# A minibinder against ribosome-binding factor A

A phenylalanine sits in a loop of ribosome-binding factor A from Thermotogae, at a site where loops, strands and helices meet. We approach it with a helical minibinder of 72 residues. The structures and binding effects below may be plausible, but all are computed rather than measured.

Target: MAQYRREMLESEMKKLITQGFSQLKDPRLKDKFIDINMVRLSKDKSYLDVYVSSLDEDIDTIINILNNAKGMFRTLIAKNIKMFKVPEVRFHKDEGIEASIRINKLIEKIEKNEEGK

Starting binder: SVEAIEKIVEPLVEELAGNKGLSPKYITRATVMLRQALKRLKAATDPGEQADRMQSLERLVAIIQERIAEAQ

Structure prediction before any mutation:
Amino acid sequence: MAQYRREMLESEMKKLITQGFSQLKDPRLKDKFIDINMVRLSKDKSYLDVYVSSLDEDIDTIINILNNAKGMFRTLIAKNIKMFKVPEVRFHKDEGIEASIRINKLIEKIEKNEEGK
Amino acid sequence: SVEAIEKIVEPLVEELAGNKGLSPKYITRATVMLRQALKRLKAATDPGEQADRMQSLERLVAIIQERIAEAQ
């Protein structure tokens, strides 16, 4: 598959997945900020990897809820994009965001120890 | 513009840091997300990506501003 076509498919799928967040009825997601930072369609189109971030501290719970709803997202793609193979959707936390949070917590811990001395 | 939104983000990060009504964990997460969203916007070269990143950052700013107001 040409790189240009893959990037266009990923862009369309990102829009559809974003729209799909409003269809989720799990009360734990109500009024939560969830943003899609990147999508990656696998080479054989078997998987769409979706990387998300949230202001919610329990990002792992959000990821689990989203992955439990993967069938709804796959159906949304199937209804709106003509493809030979409709990918399975997999949600992941944005590791860049989470790594930065870990680093900031470490810096804060070091600064508190220095102030205590 | 990128310059305009940057002038909004910097004071917002300072306002977050001083807010006693918000948990330290929320402040850290919101600060990291604001800075990373701005960084990704500045790095974007494709006009479509730029527009998408700007919209996401504007949403993030609005939600954080609302949360700060609620914590007053």
């Amino acid at each position: 598959m040409a790189q240009y076509r893959r990037e266009m498919l990923e862009s369309e799928m990102k829009k559809l997945i974003t729209q799909g967040f409003s269809q989720l009825k799990d009360p734990r997601l109500k009024d939560k900020f969830i943003d899609i930072n990147m999508v990656r369609l696998s080479k054989d189109k078997s998987y769409l990897d979706v990387y998300v971030s949230s202001l919610d501290e329990d990002i792992d719970t959000i990821i689990n809820i989203l992955n439990n709803a993967k069938g709804m997202f796959r159906t949304l793609i199937a209804k709106n994009i003509k493809m030979f193979k409709v990918p399975e959707v997999r949600f992941h936390k944005d590791e860049g965001i989470e790594a930065s949070i870990r680093i900031n917590k470490l810096i804060e811990k070091i600064e508190k120890n220095e102030e205590g001395k | 513009s990128v310059e305009a939104i940057e002038k909004i983000v910097e004071p917002l990060v300072e306002e977050l840091a001083g807010n006693k009504g918000l948990s330290p964990k929320y402040i850290t997460r919101a600060t990291v997300m604001l800075r990373q969203a701005l960084k990704r916007l500045k790095a974007a070269t494709d006009p479509g990506e730029q527009a998408d990143r700007m919209q996401s950052l504007e949403r993030l700013v609005a939600i954080i501003q609302e949360r700060i107001a609620e914590a007053q």

The phenylalanine is target F33, and the binder faces its surroundings with helices 2 and 3. Each trial puts mutations into the parent, the best binder so far, and is compared with it.

## The target's loops

Trial 1, R29Y/R53I/S56A/L60A, is predicted to be strongly deleterious. In the parent, binder R29 forms a salt bridge with target E98, binder R53 and S56 hydrogen-bond to target N37 and D35, and binder L60 touches target F33 and L55. The variant cannot be placed reliably, so we cannot tell which replacement matters most.

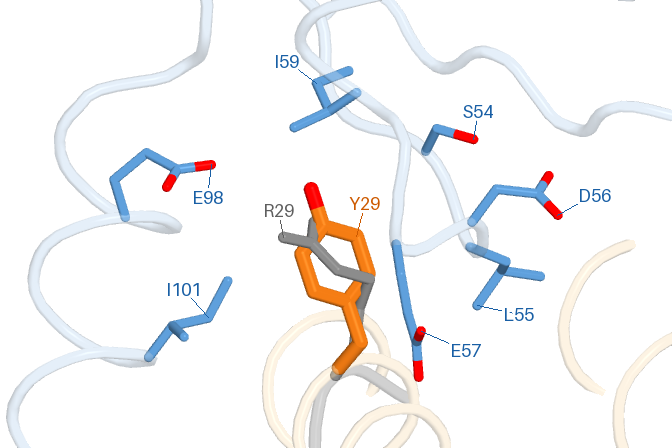
R29Y near target S54, L55, E57 and E98, with the old side chain gray, the new one orange and target residues blue. These views use one predicted model apiece and draw its polar contacts as dashes; a bond that most other predictions lack is treated as absent in the text.

With I63F in trial 2, the modelled interaction gets stronger. The isoleucine on helix 3 touches target F33 and L55; phenylalanine keeps both and also reaches D31 and K32. Its broad ring probably covers more of this loop. The variant becomes the parent.

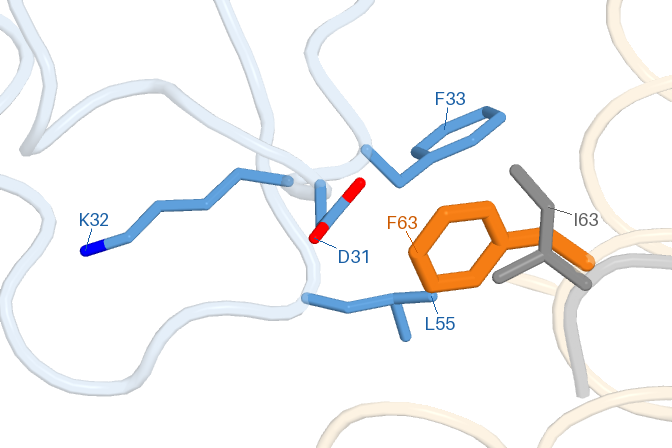
I63F beside target D31, K32, F33 and L55.

Trial 3 makes A30S, which is predicted to be neutral. Both small side chains only graze target L55 from helix 2, and the hydroxyl finds no target partner. Alanine stays.

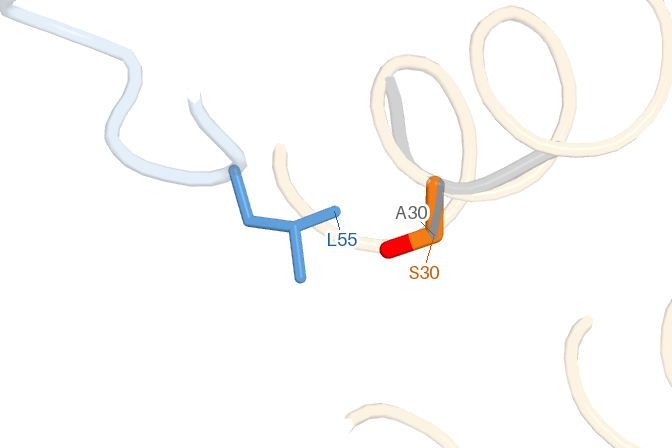
A30S beside target L55.

## The target's helical face

K7R/G18R/Q36V/R67E, in trial 4, is predicted to be beneficial. Only binder position 36 has steady target contact, and valine, like glutamine, rests against target I97, a suitably nonpolar neighbor. Binder R40 and R53 also gain hydrogen bonds to target N37. No single mutation can take the credit, and all four carry forward.

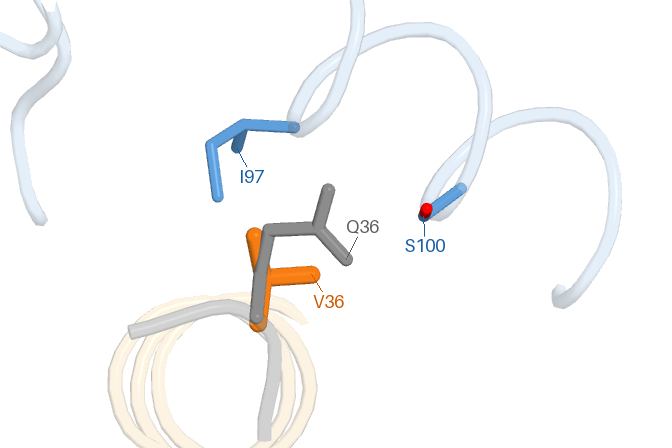
Q36V near target I97 and S100.

In trial 5, T28L leaves the modelled interaction about the same. Threonine on helix 2 brushes target N104 and E108, whereas leucine lies against N104 and K105. Binder R40 loses some packing with target N37, perhaps offsetting this. The parent is unchanged.

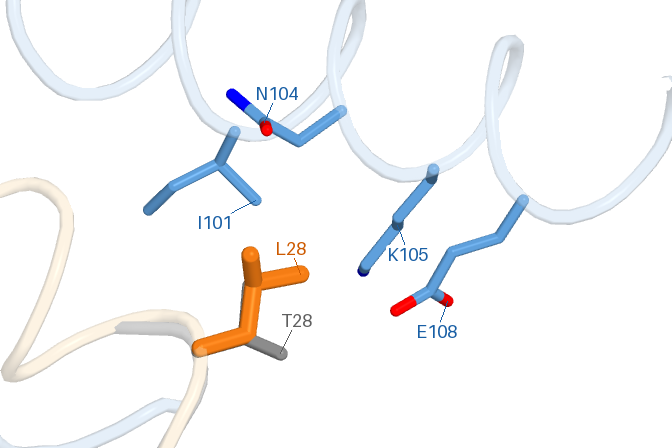
T28L near target N104, K105 and E108.

## The center of the interface

Trial 6 combines R29H/A30L/F63V, and the modelled interaction gets much weaker. Histidine retains only the contact with target I101, giving up arginine's salt bridge to E98 and its hydrogen bond to the S54 backbone. Valine reaches only target F33. Binder L30 does meet target L55, but binder L60 loses it. The shorter side chains probably leave too much uncovered, and the parent stands.

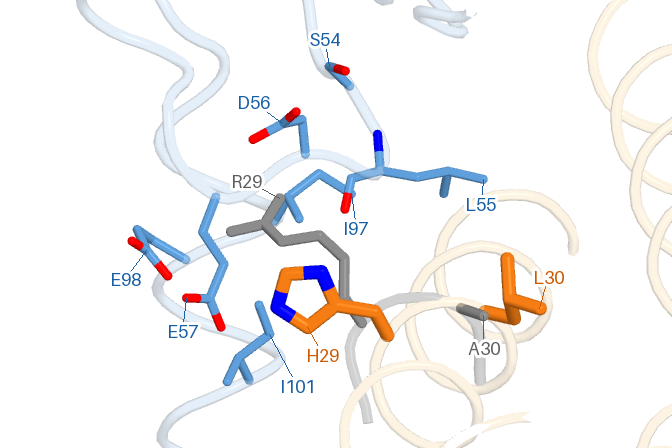
R29H and A30L near target S54, L55, E98 and I101.

For A30L/R59Y/I64M in trial 7, the prediction is strongly deleterious. Tyrosine keeps arginine's contact with target F33 but not its salt bridge to D35. Target L55 gains binder L30 and loses binder position 64, and binder R40 lets go of target N37. These effects cannot be separated, and none of the mutations is kept.

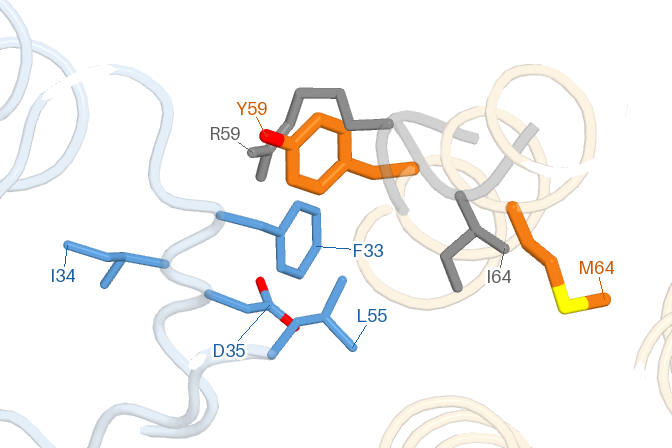
R59Y and I64M near target F33, D35 and L55.

Trial 8 introduces T28L/M33V/A37F, and the modelled interaction gets stronger. Valine keeps methionine's contacts with target L55 and I97 but withdraws from F33, S53 and S54. One helical turn away, phenylalanine replaces an alanine that made no steady contact and reaches target F33, D35 and S53.

Leucine again meets target N104 and K105. Since T28L alone is predicted to be neutral, the gain plausibly involves the other two, with valine making room for the ring. This is the new parent.

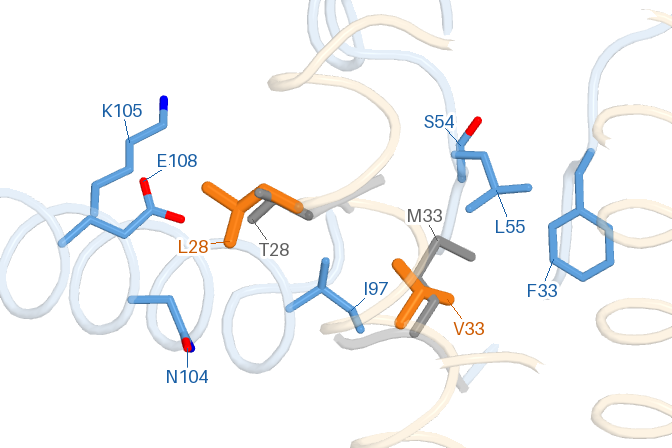
M33V and T28L near target L55, I97, N104 and K105.

## Polar contacts and the rim

In trial 9, L28V/R40H/R59M/L60R is predicted to be highly deleterious, and no trustworthy complex emerges. It removes the arginines that pair with target D94 and D35, and puts a charge where leucine meets the hydrophobic target F33 and L55. Either change could be costly, so the cause is unresolved. We keep the parent.

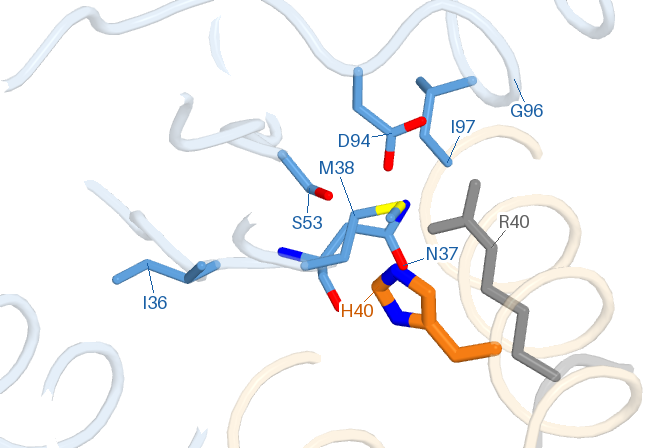
R40H near target N37 and D94, with the variant laid onto the parent's pose.

The mutations of trial 10, L28H/R29V/S56L, make the modelled interaction far weaker, with the binder's placement uncertain. In the parent, R29 hydrogen-bonds to the backbone of target S54, L55 and D56, and binder S56 to target D35. Valine and leucine side chains cannot form hydrogen bonds, which may explain the loss. The variant is dropped.

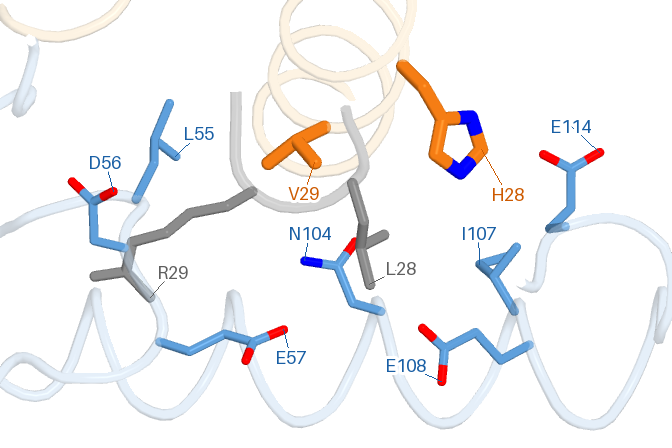
R29V and L28H near target L55, D56, N104 and E108.

L28R, in trial 11, is predicted to be neutral. Arginine preserves leucine's contacts with target N104 and K105, adding a hydrogen bond to N104 and a salt bridge to E108. Such bonds may gain little where they compete with water. Leucine stays.

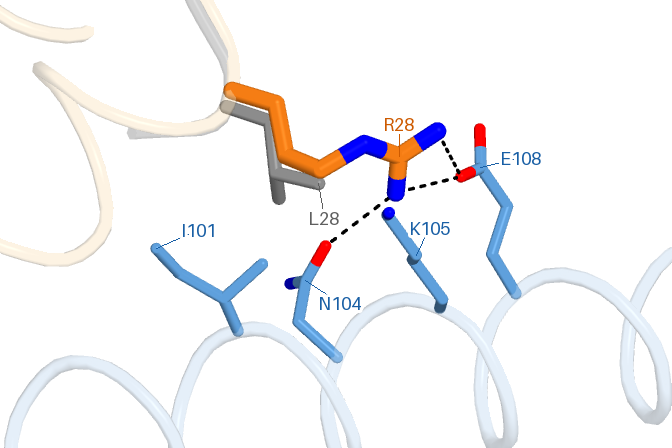
L28R beside target N104, K105 and E108.

Trial 12 brings E10D/P24K/R59Q, and the modelled interaction hardly changes. Binder positions 10 and 24 have no steady target contact before or after. Glutamine only skims target F33 and D35, giving up arginine's salt bridge and its hydrogen bond to the target I34 backbone. That bridge therefore seems dispensable, and is unlikely to explain trials 7 and 9 by itself. The parent is retained.

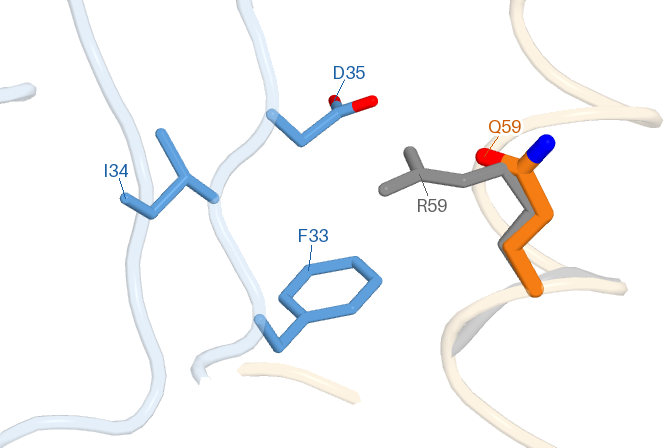
R59Q near target F33, I34 and D35.

## The target's strands and their neighbors

With V32Y/V33W/S56N in trial 13, the modelled interaction gets much weaker. Tyrosine trades valine's contacts with target S100 and N104 for K105 and E108, tryptophan spreads onto target F33, S53 and S54, and asparagine still bonds to target D35. Despite the added contacts, binder R29 loses target D56, suggesting that the large rings disturb the fit of helix 2. Nothing carries forward.

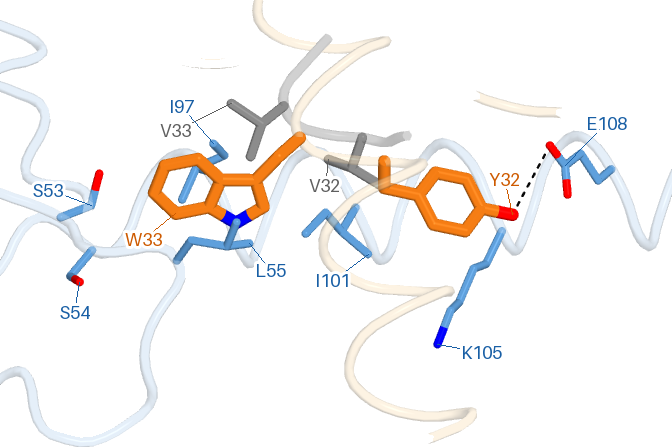
V33W and V32Y near target S53, L55, I97, I101 and E108.

Trial 14, K25M/Y26W/D52E/S56E, is predicted to be severely deleterious. Methionine and tryptophan keep their predecessors' contacts with target E57 and L55. The salt bridge to target K14 passes from binder position 52 to 56, but E56 now sits close to target D35, serine's former partner. Repulsion between the two acids may contribute. The parent stands.

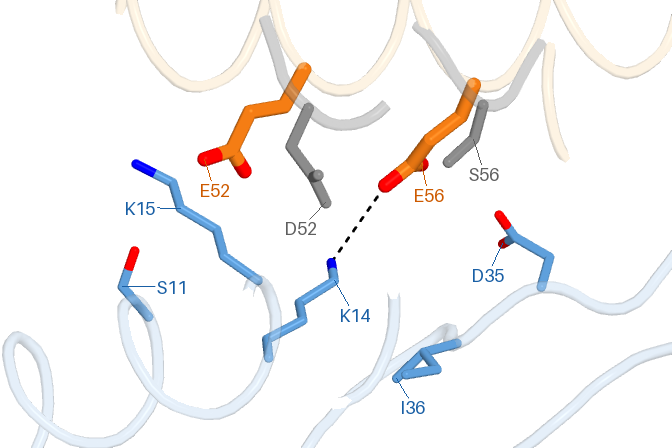
S56E and D52E near target S11, K14 and D35.

A30L/R59F/F63K, in trial 15, makes the modelled interaction weaker. Phenylalanine at binder position 59 scarcely reaches target F33 and loses arginine's polar bonds. Lysine touches target F33 and bonds to the D31 backbone, but gives up K32 and L55. Binder L30 meets target L55 while binder I64 leaves it. Losing the ring at 63 is a plausible cause, given trial 2, and the variant is set aside.

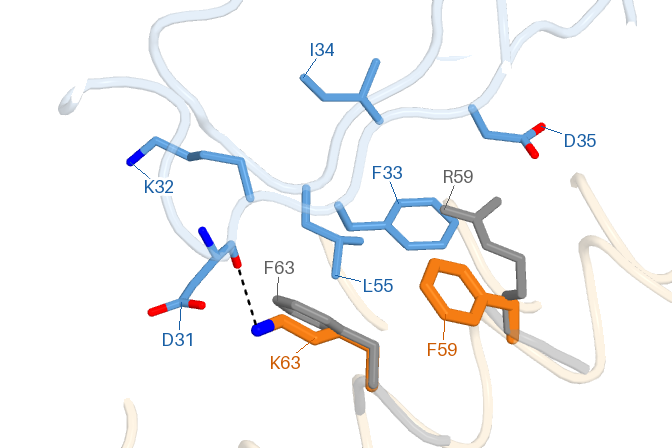
F63K and R59F near target D31, K32, F33 and L55.

For trial 16, L28Y/V33W/R40S/S56Y, the predicted effect is strongly deleterious. It adds three bulky rings and removes the arginine that links to target N37 and D94. Crowding is conceivable, but without a dependable model of the complex the contacts cannot settle it. The parent remains.

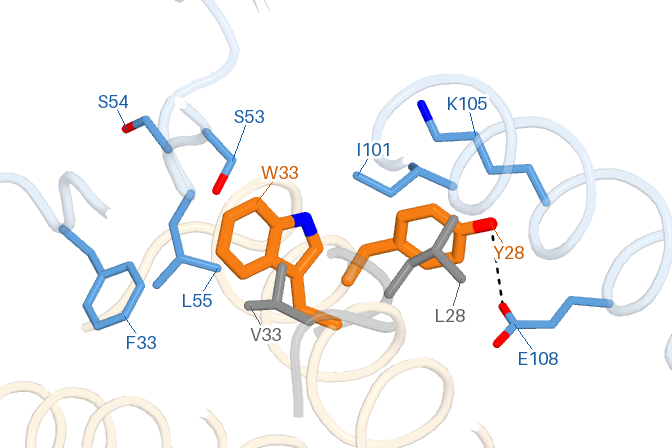
V33W and L28Y near target F33, L55, I101 and K105.

## What this target wants

The best design comes from trial 8 and carries K7R/G18R/T28L/M33V/Q36V/A37F/I63F/R67E. Its interface is modelled with confidence, and it is predicted to bind far better than the starting design.

Final binder: SVEAIERIVEPLVEELARNKGLSPKYILRATVVLRVFLKRLKAATDPGEQADRMQSLERLVAFIQEEIAEAQ

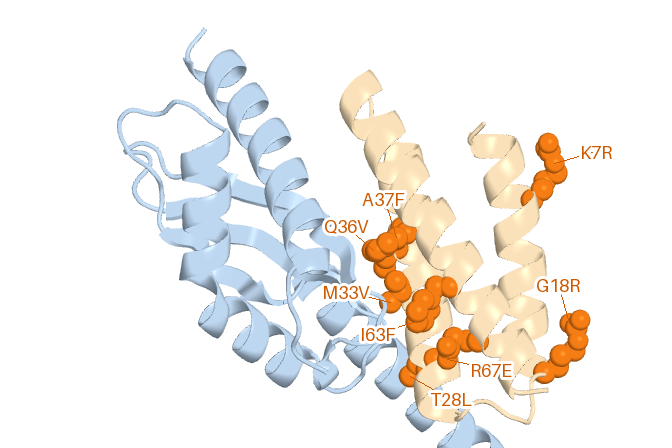
The final complex, with the target pale blue, the binder pale orange and side chains that differ from the start as orange spheres.

The predictions favor hydrophobic cover over target F33, L55 and I97. Phenylalanine at binder position 63 has the clearest support, because it is tested alone. Around it, the favored binder has L60 and I64 on helix 3, and F37 beside compact valines at 32, 33 and 36 on helix 2.

Among polar contacts, the predictions favor keeping binder R29 against target E98 and the S54 to D56 backbone, binder R40 against target N37 and D94, and a small binder S56 beside target D35. Every variant replacing one of these fares much worse, though always with other mutations present. Binder position 28 tolerates threonine, leucine or arginine, and 59 accepts glutamine.

On the same combined evidence, the predictions argue against large rings at binder positions 32 and 33, leucine at 30, an acid next to target D35, and small or charged residues at 60 and 63.